# A nanobody against a Streptomyces helicase associated domain protein

The starting design is a 122-residue nanobody that sits against the helices and a short strand of its target, a helicase associated domain protein from Streptomyces. The target sequence may represent just one domain of that protein.

Target: MQLLELFLHRHGRAPTARETLRVDGDTVQIGAWLAKARTKHRADGLPDEHASLVAALFDGDWTNDTAQPVALV

Starting design: QVQLQESGGGLVQPGGSLRLSCSASGSSISNALMGWYRQALGKQRELVANILSTGRTLYIDSVKGRFTISRDNAKNMVYLQMNSLKPEDTAVYFCNALYESATTPGDYRSYWGQGTQVTVSS

The predicted pose of the binder on its target:
């Protein structure tokens, strides 16, 4: 969650499915995670708390591959 | 590297308030993503709130409207004001700092405090 927030802040866009971050030497598949979360949500398989946290980071429907992050000024 | 020390925990009645403080030493927090996490007995640690270097905040739904995260970069401090406390807020609260590497974008280091106990008991 915090890593997705950092990516959106740093880049001003959602990560692609292949994009990663590293934390304490470990590779985090942030792009793959978001892609899986979108798929799970479309199938009603994502817990409401997770869906609400992700939704807070985007303007509009966050499950859309073209979703833009909220302005970070 | 940075060391984080939480303070301000304690025992409080439901509906009460506490203010947690996180003191950072060793590095400035000005460019770090700062956060508060909590861990209740027998549960996994969960995000409570975080605050970007720009001051943008994020809260979990169960604390929205009751908790306020803030930062004072000049004092190297982060705070969590907790109002309208409920028994379900009982946990150890941890301060977290996440720093991006200056030389390798997308590479982060994570630092944690030792935690402060908050107990909300009727």

All structures and outcomes here are computed predictions, untested in the laboratory. Residues are numbered sequentially along each chain, without an antibody numbering scheme.

All three binding loops, or CDRs, meet the target's first helix, which presents Gln2, Glu5, Leu6, His9 and Arg10. CDR2 and the neighbouring framework also reach the target helix carrying Leu53 and Leu57, and the tail around Leu72. CDR3 runs alongside the target's strand, pairing with the backbone of Arg22 and Asp24.

Each step makes one substitution in the parent, meaning the best design so far.

## CDR3 and the start of the first helix

The first step is L98Y, in CDR3, where the binder's Leu98 rests against the target's Gln2 and Leu6. This variant is predicted to bind more tightly than the starting design, and it becomes the parent. Tyr98 keeps those neighbours and extends to the target's Leu3 and Val23, while the binder's Tyr37 and Asn50 close in on Gln2. The larger ring probably fills space between helix and strand, covering hydrophobic surface that leucine cannot reach.

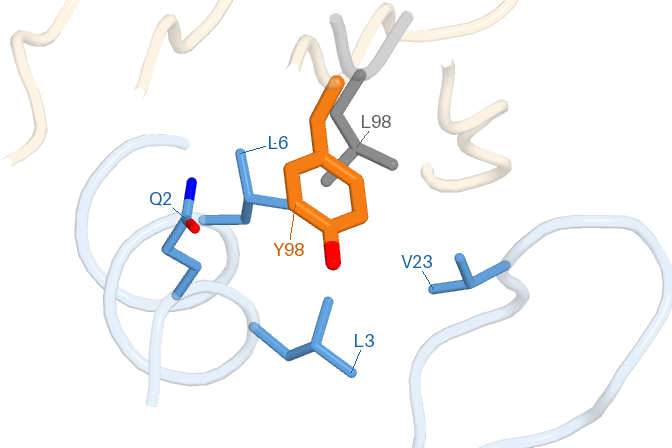
L98Y, with the old side chain in gray, the new one in orange, and target residues Gln2, Leu3, Leu6 and Val23 in blue. Dashes in these pictures mark polar contacts in a single prediction; a bond that most other predictions lack is treated as absent in the text.

Nearby in CDR3, N96H replaces an asparagine that hydrogen-bonds to the target's Gln2. Predicted binding is flat against the parent, so Asn96 stays. Histidine only grazes Gln2, and a hydrogen bond from the binder's Ser110 to the target's Asp24 also goes. The bond from Asn96 apparently adds little on its own.

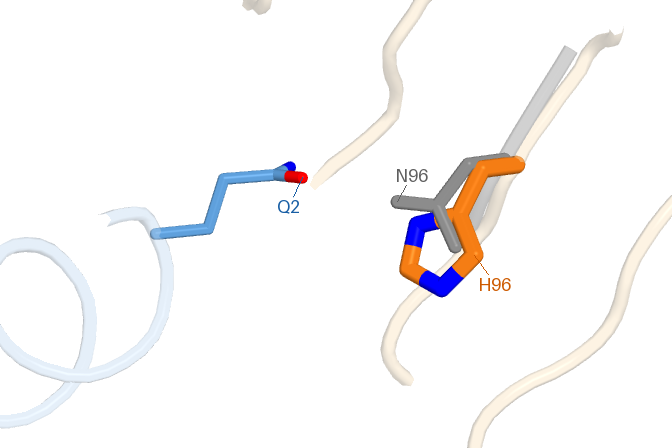
N96H beside the target's Gln2.

## CDR2 and the rim of the interface

T54S trims a methyl group from CDR2's Thr54, which lies loosely beside the target's His9, Leu72 and Val73. My read of the prediction is that there is probably no real difference in affinity, and the parent is kept. Serine still brushes Leu72 and Val73, suggesting that the methyl buries little surface.

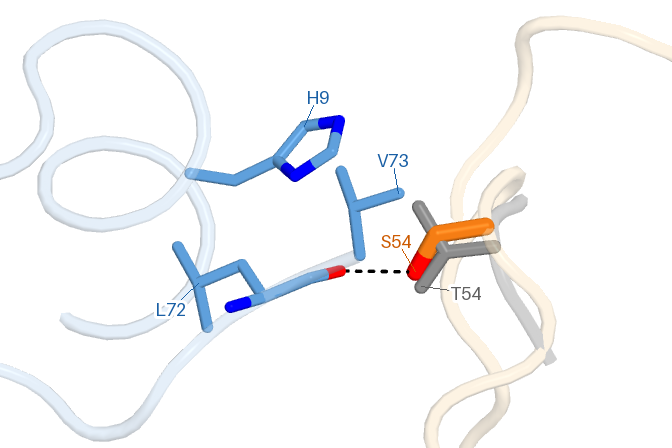
T54S with the target's His9, Leu72 and Val73.

L58W puts a bulky ring in CDR2, where Leu58 leans on the target's Leu57. The expectation is that this weakens binding, so leucine stays. Tryptophan contacts the target's Met1 and Leu53 instead. Around it, the binder's Arg56 gains a hydrogen bond to the target's Ala71 backbone but leaves Val70, and the binder's Asn50 and Asp61 lose contacts with Gln2 and Ser52, respectively. Making room for the ring may cost more than it returns.

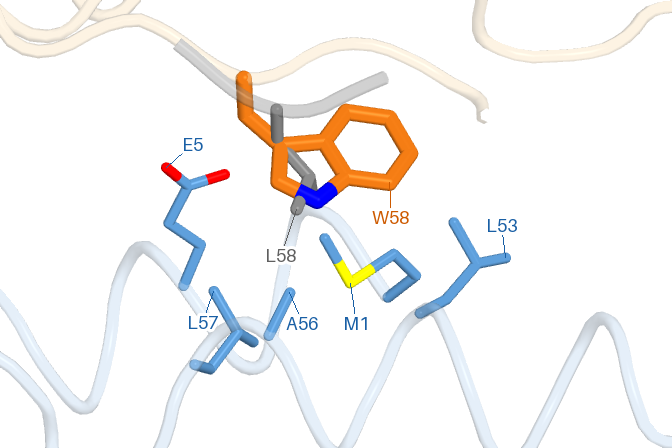
L58W among the target's Met1, Glu5, Leu53, Ala56 and Leu57.

Over in CDR3, P105E introduces a negative charge at a proline that just skims the target's Arg10. The variant is modelled to bind about as tightly as the parent and is set aside. Glu105 does lie against Arg10 and form a salt bridge with it. Charged groups give up favorable contacts with water when they pair, which may cancel the benefit here.

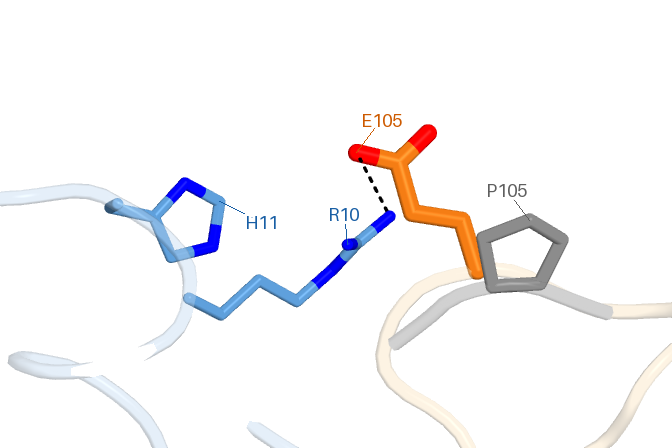
P105E near the target's Arg10 and His11.

T54I returns to the CDR2 threonine and its faint contacts with the target's His9, Leu72 and Val73. With isoleucine on the binder, computed binding is level, and Thr54 remains. Ile54 sits more closely against His9 and Leu72, to no evident advantage. With serine and isoleucine both neutral, this looks like a tolerant position.

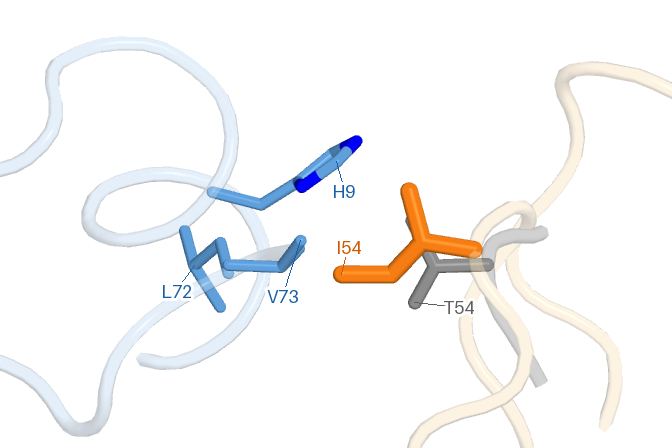
T54I with the target's His9, Leu72 and Val73.

## CDR2 opposite Glu5 and His9

L52N swaps a hydrophobic side chain for a polar one of similar size, where the binder's Leu52 presses on the target's Glu5 and His9. I read this as a probable gain in predicted affinity, and Asn52 is carried forward with Tyr98. Asparagine meets those residues only lightly, but the binder's Leu33 now settles against Glu5. A neutral amide may suit this polar patch better while letting its neighbour approach the helix.

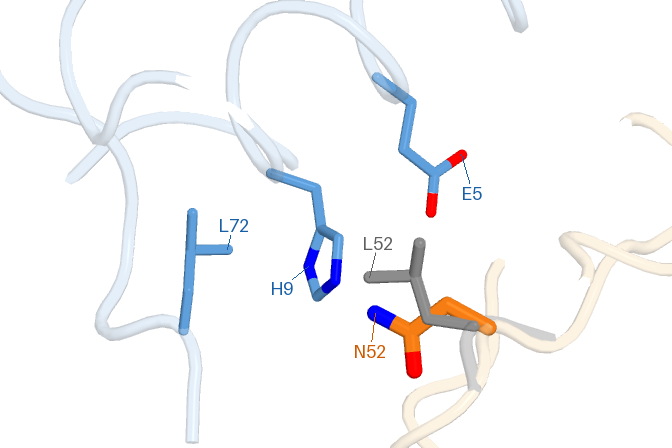
L52N facing the target's Glu5, His9 and Leu72.

Next door, S53G removes the side chain of the binder's Ser53, which has only a glancing contact with the target's His9. This is expected to leave binding unchanged, and serine is retained. Glycine has no consistent partner on the target, although the binder's Arg56 gains contact with the target's Leu72. Ser53 seems to contribute little in this parent.

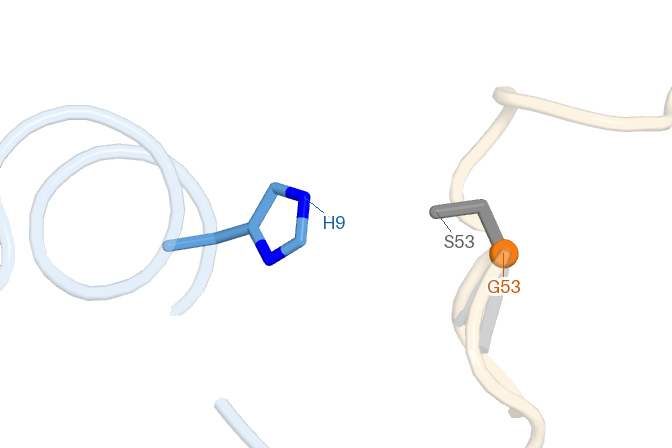
S53G near the target's His9.

N52K places a positive charge where the binder's Asn52 hovers by the target's Glu5 and His9. The lysine variant is predicted to bind less tightly than the parent and is dropped. Lys52 forms a salt bridge with Glu5, yet the binder's Leu33 loses its contact with that same residue. The bridge may not repay the cost of confining a long, charged side chain here.

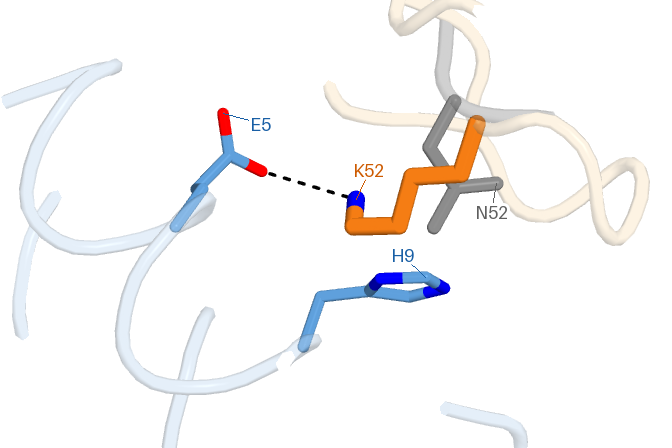
N52K with the target's Glu5 and His9.

N52T tries a short, branched side chain in place of the same lightly engaged asparagine. Modelled binding is down against the parent, so Asn52 stays. Threonine also skims the target's Glu5 and His9, but the binder's Leu33 again parts from Glu5. Polarity alone seems insufficient: of the residues tried here, only asparagine comes with that neighbouring contact.

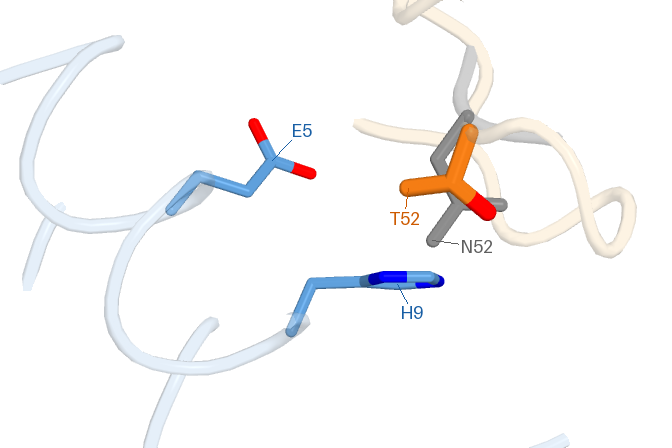
N52T with the target's Glu5 and His9.

## The strand edge and the Leu53 helix

Y108V shrinks a CDR3 tyrosine that lies across the target's Leu6, Leu21 and Val23 while its backbone pairs with Arg22 and Asp24. My read is a probable loss in computed affinity, and tyrosine is kept. Valine preserves the backbone bonds and still meets Leu6 and Val23, but falls short of Leu21. The binder's Tyr98 also loses touch with Val23. The large ring likely completes a hydrophobic cluster that backbone pairing cannot replace.

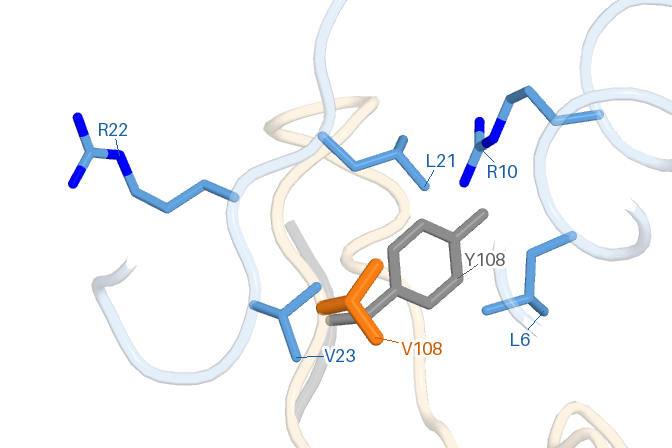
Y108V among the target's Leu6, Arg10, Leu21, Arg22 and Val23.

Further along CDR3, S110L replaces a serine that hydrogen-bonds to the target's Asp24 through both side chain and backbone. The prediction is that this strengthens binding, and Leu110 joins the parent. Leucine retains only the backbone bond. Meanwhile, the binder's Arg109 draws against Asp24, and its Asn52 gains a hydrogen bond to the target's Leu72 backbone. Leucine's own contacts do not explain the gain, which may come from a shift in how the binder sits.

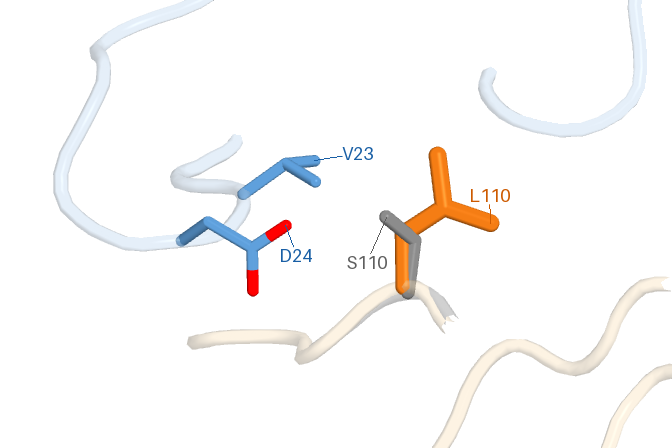
S110L beside the target's Val23 and Asp24.

Y59L changes a CDR2 tyrosine that makes marginal contact with the target's Leu53. This variant is computed to bind less tightly than the parent, so Tyr59 stays. Leucine is similarly peripheral, but the bond from the binder's Asn52 to the target's Leu72 disappears. Direct contacts offer little explanation; perhaps the ring helps hold CDR2 in shape.

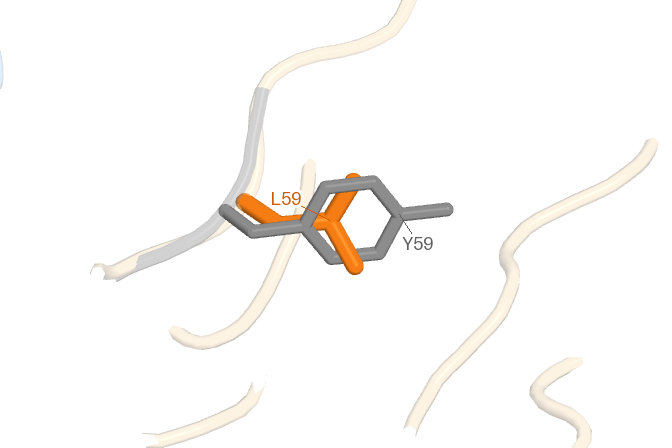
Y59L, with no target residue near enough to be drawn.

D107N removes the charge from CDR3's Asp107, which lies against the target's Arg22 and forms a salt bridge with it. Predicted binding goes down, and aspartate is retained. Asparagine stays in contact without the bridge, and the binder also loses its Leu33 contact with Glu5 and its Asn52 bond to Leu72. Since the two side chains are so alike in shape, charge is the likely difference.

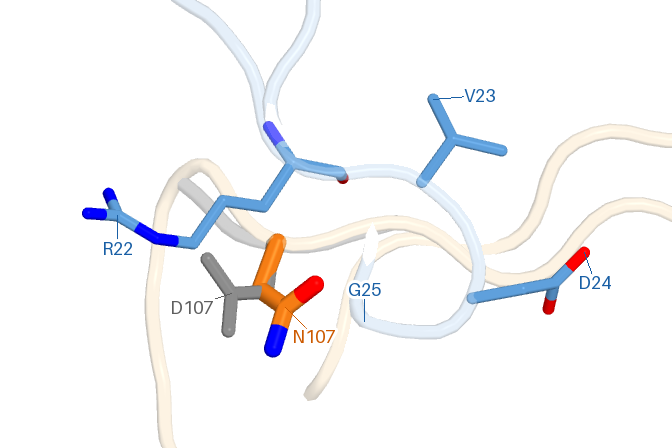
D107N with the target's Arg22, Val23, Asp24 and Gly25.

## Along the face of the first helix

N52L puts leucine back in CDR2, where Asn52 now hydrogen-bonds to the backbone of the target's Leu72. I read the prediction as a probable loss in affinity, so the parent stands. Leucine nestles against the target's His9 and Val73, but its side chain cannot make that bond, and the binder's Leu33 leaves Glu5 once more. This supports the idea that asparagine's shape and polarity both matter.

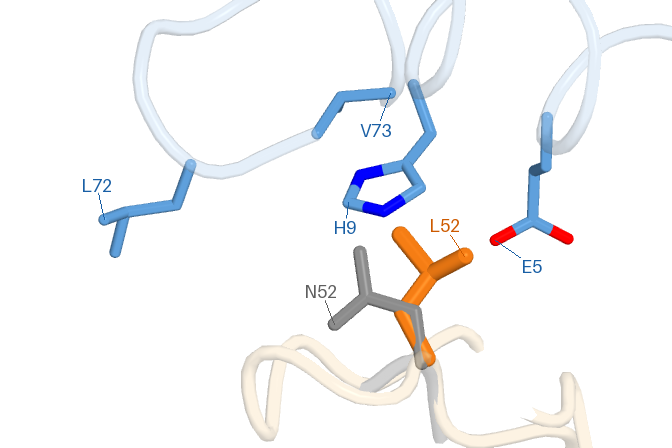
N52L among the target's Glu5, His9, Leu72 and Val73.

In CDR1, L33Q puts an amide in place of a leucine seated against the target's Gln2, Glu5 and Leu6. This is expected to weaken binding greatly, and Leu33 stays. Glutamine still touches Leu6 and hydrogen-bonds to the Gln2 backbone, but the binder's Asn52 and Thr54 both lose their bonds to the target's Leu72. A polar group is probably costly to bury here, and it may unsettle CDR2 as well.

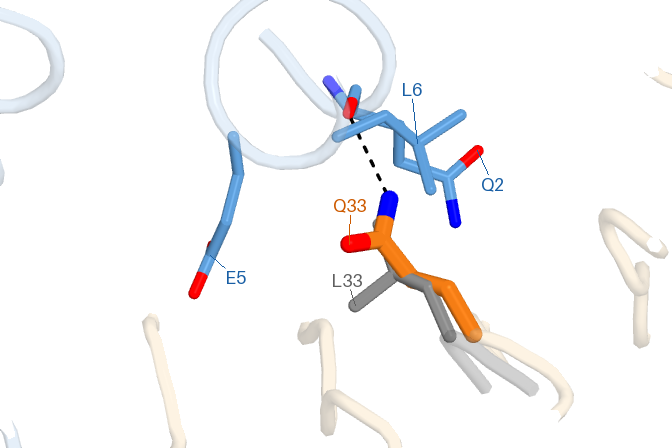
L33Q against the target's Gln2, Glu5 and Leu6.

G35E adds bulk and negative charge at CDR1's Gly35, which scarcely reaches the target's Gln2. The variant is predicted to bind far less tightly than the parent and is discarded. Glutamate presses against Gln2, while the binder's Leu33 loses both Gln2 and Glu5, and its Glu46 comes close to the target's like-charged Glu49. Glycine probably leaves room for the helix to seat, though this step cannot separate size from charge.

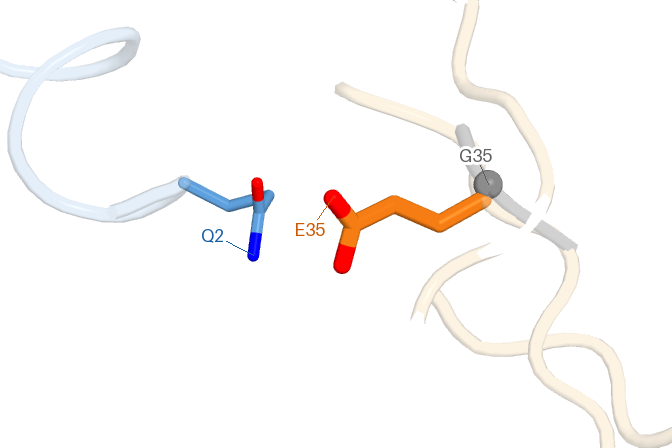
G35E beside the target's Gln2.

E100Q neutralizes the CDR3 glutamate that forms a salt bridge with the target's Arg10. With glutamine on the binder, modelled binding is down, so Glu100 is kept. Gln100 makes only a passing contact with Arg10, which suggests that charge holds this pair together.

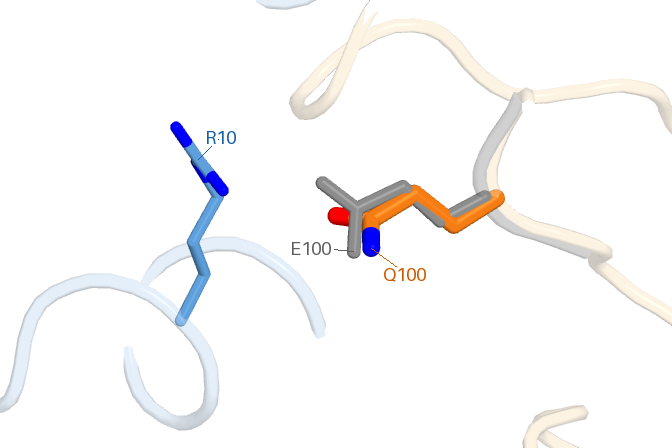
E100Q beside the target's Arg10.

## The whole interface

The best design combines L98Y, L52N and S110L. It is predicted to bind far better than the starting design, with moderate confidence in the modelled interface.

Final design: QVQLQESGGGLVQPGGSLRLSCSASGSSISNALMGWYRQALGKQRELVANINSTGRTLYIDSVKGRFTISRDNAKNMVYLQMNSLKPEDTAVYFCNAYYESATTPGDYRLYWGQGTQVTVSS

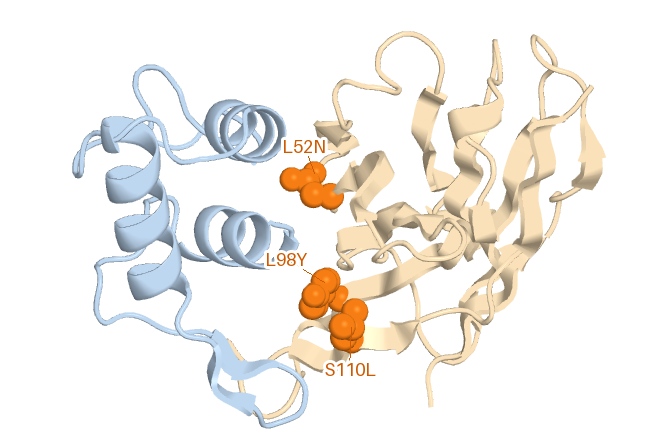
The final complex, with the target in pale blue, the binder in pale orange, and the side chains that differ from the start as orange spheres.

The predictions favor a binder that covers the target's first helix and adjacent strand with hydrophobic side chains. That means leucine at binder position 33, against the target's Gln2, Glu5 and Leu6, and tyrosines at 98 and 108, which between them reach its Leu3, Leu21 and Val23. Glycine at binder position 35 appears to leave necessary room.

Around that core, they favor acidic residues at binder positions 100 and 107, opposite the target's Arg10 and Arg22, and asparagine at 52, within reach of the target's Leu72 backbone. The binder's Tyr59 and Leu110 are also preferred, probably for indirect reasons, while positions 53, 54, 96 and 105 tolerate the substitutions tried.

The changes most strongly disfavored are glutamine at binder position 33 and glutamate at 35. The predictions also argue against tryptophan at 58, valine at 108, neutral amides at 100 or 107, and leucine, lysine or threonine at 52. A new salt bridge or hydrogen bond is no guarantee of better predicted binding, especially when neighbouring contacts are lost along the way.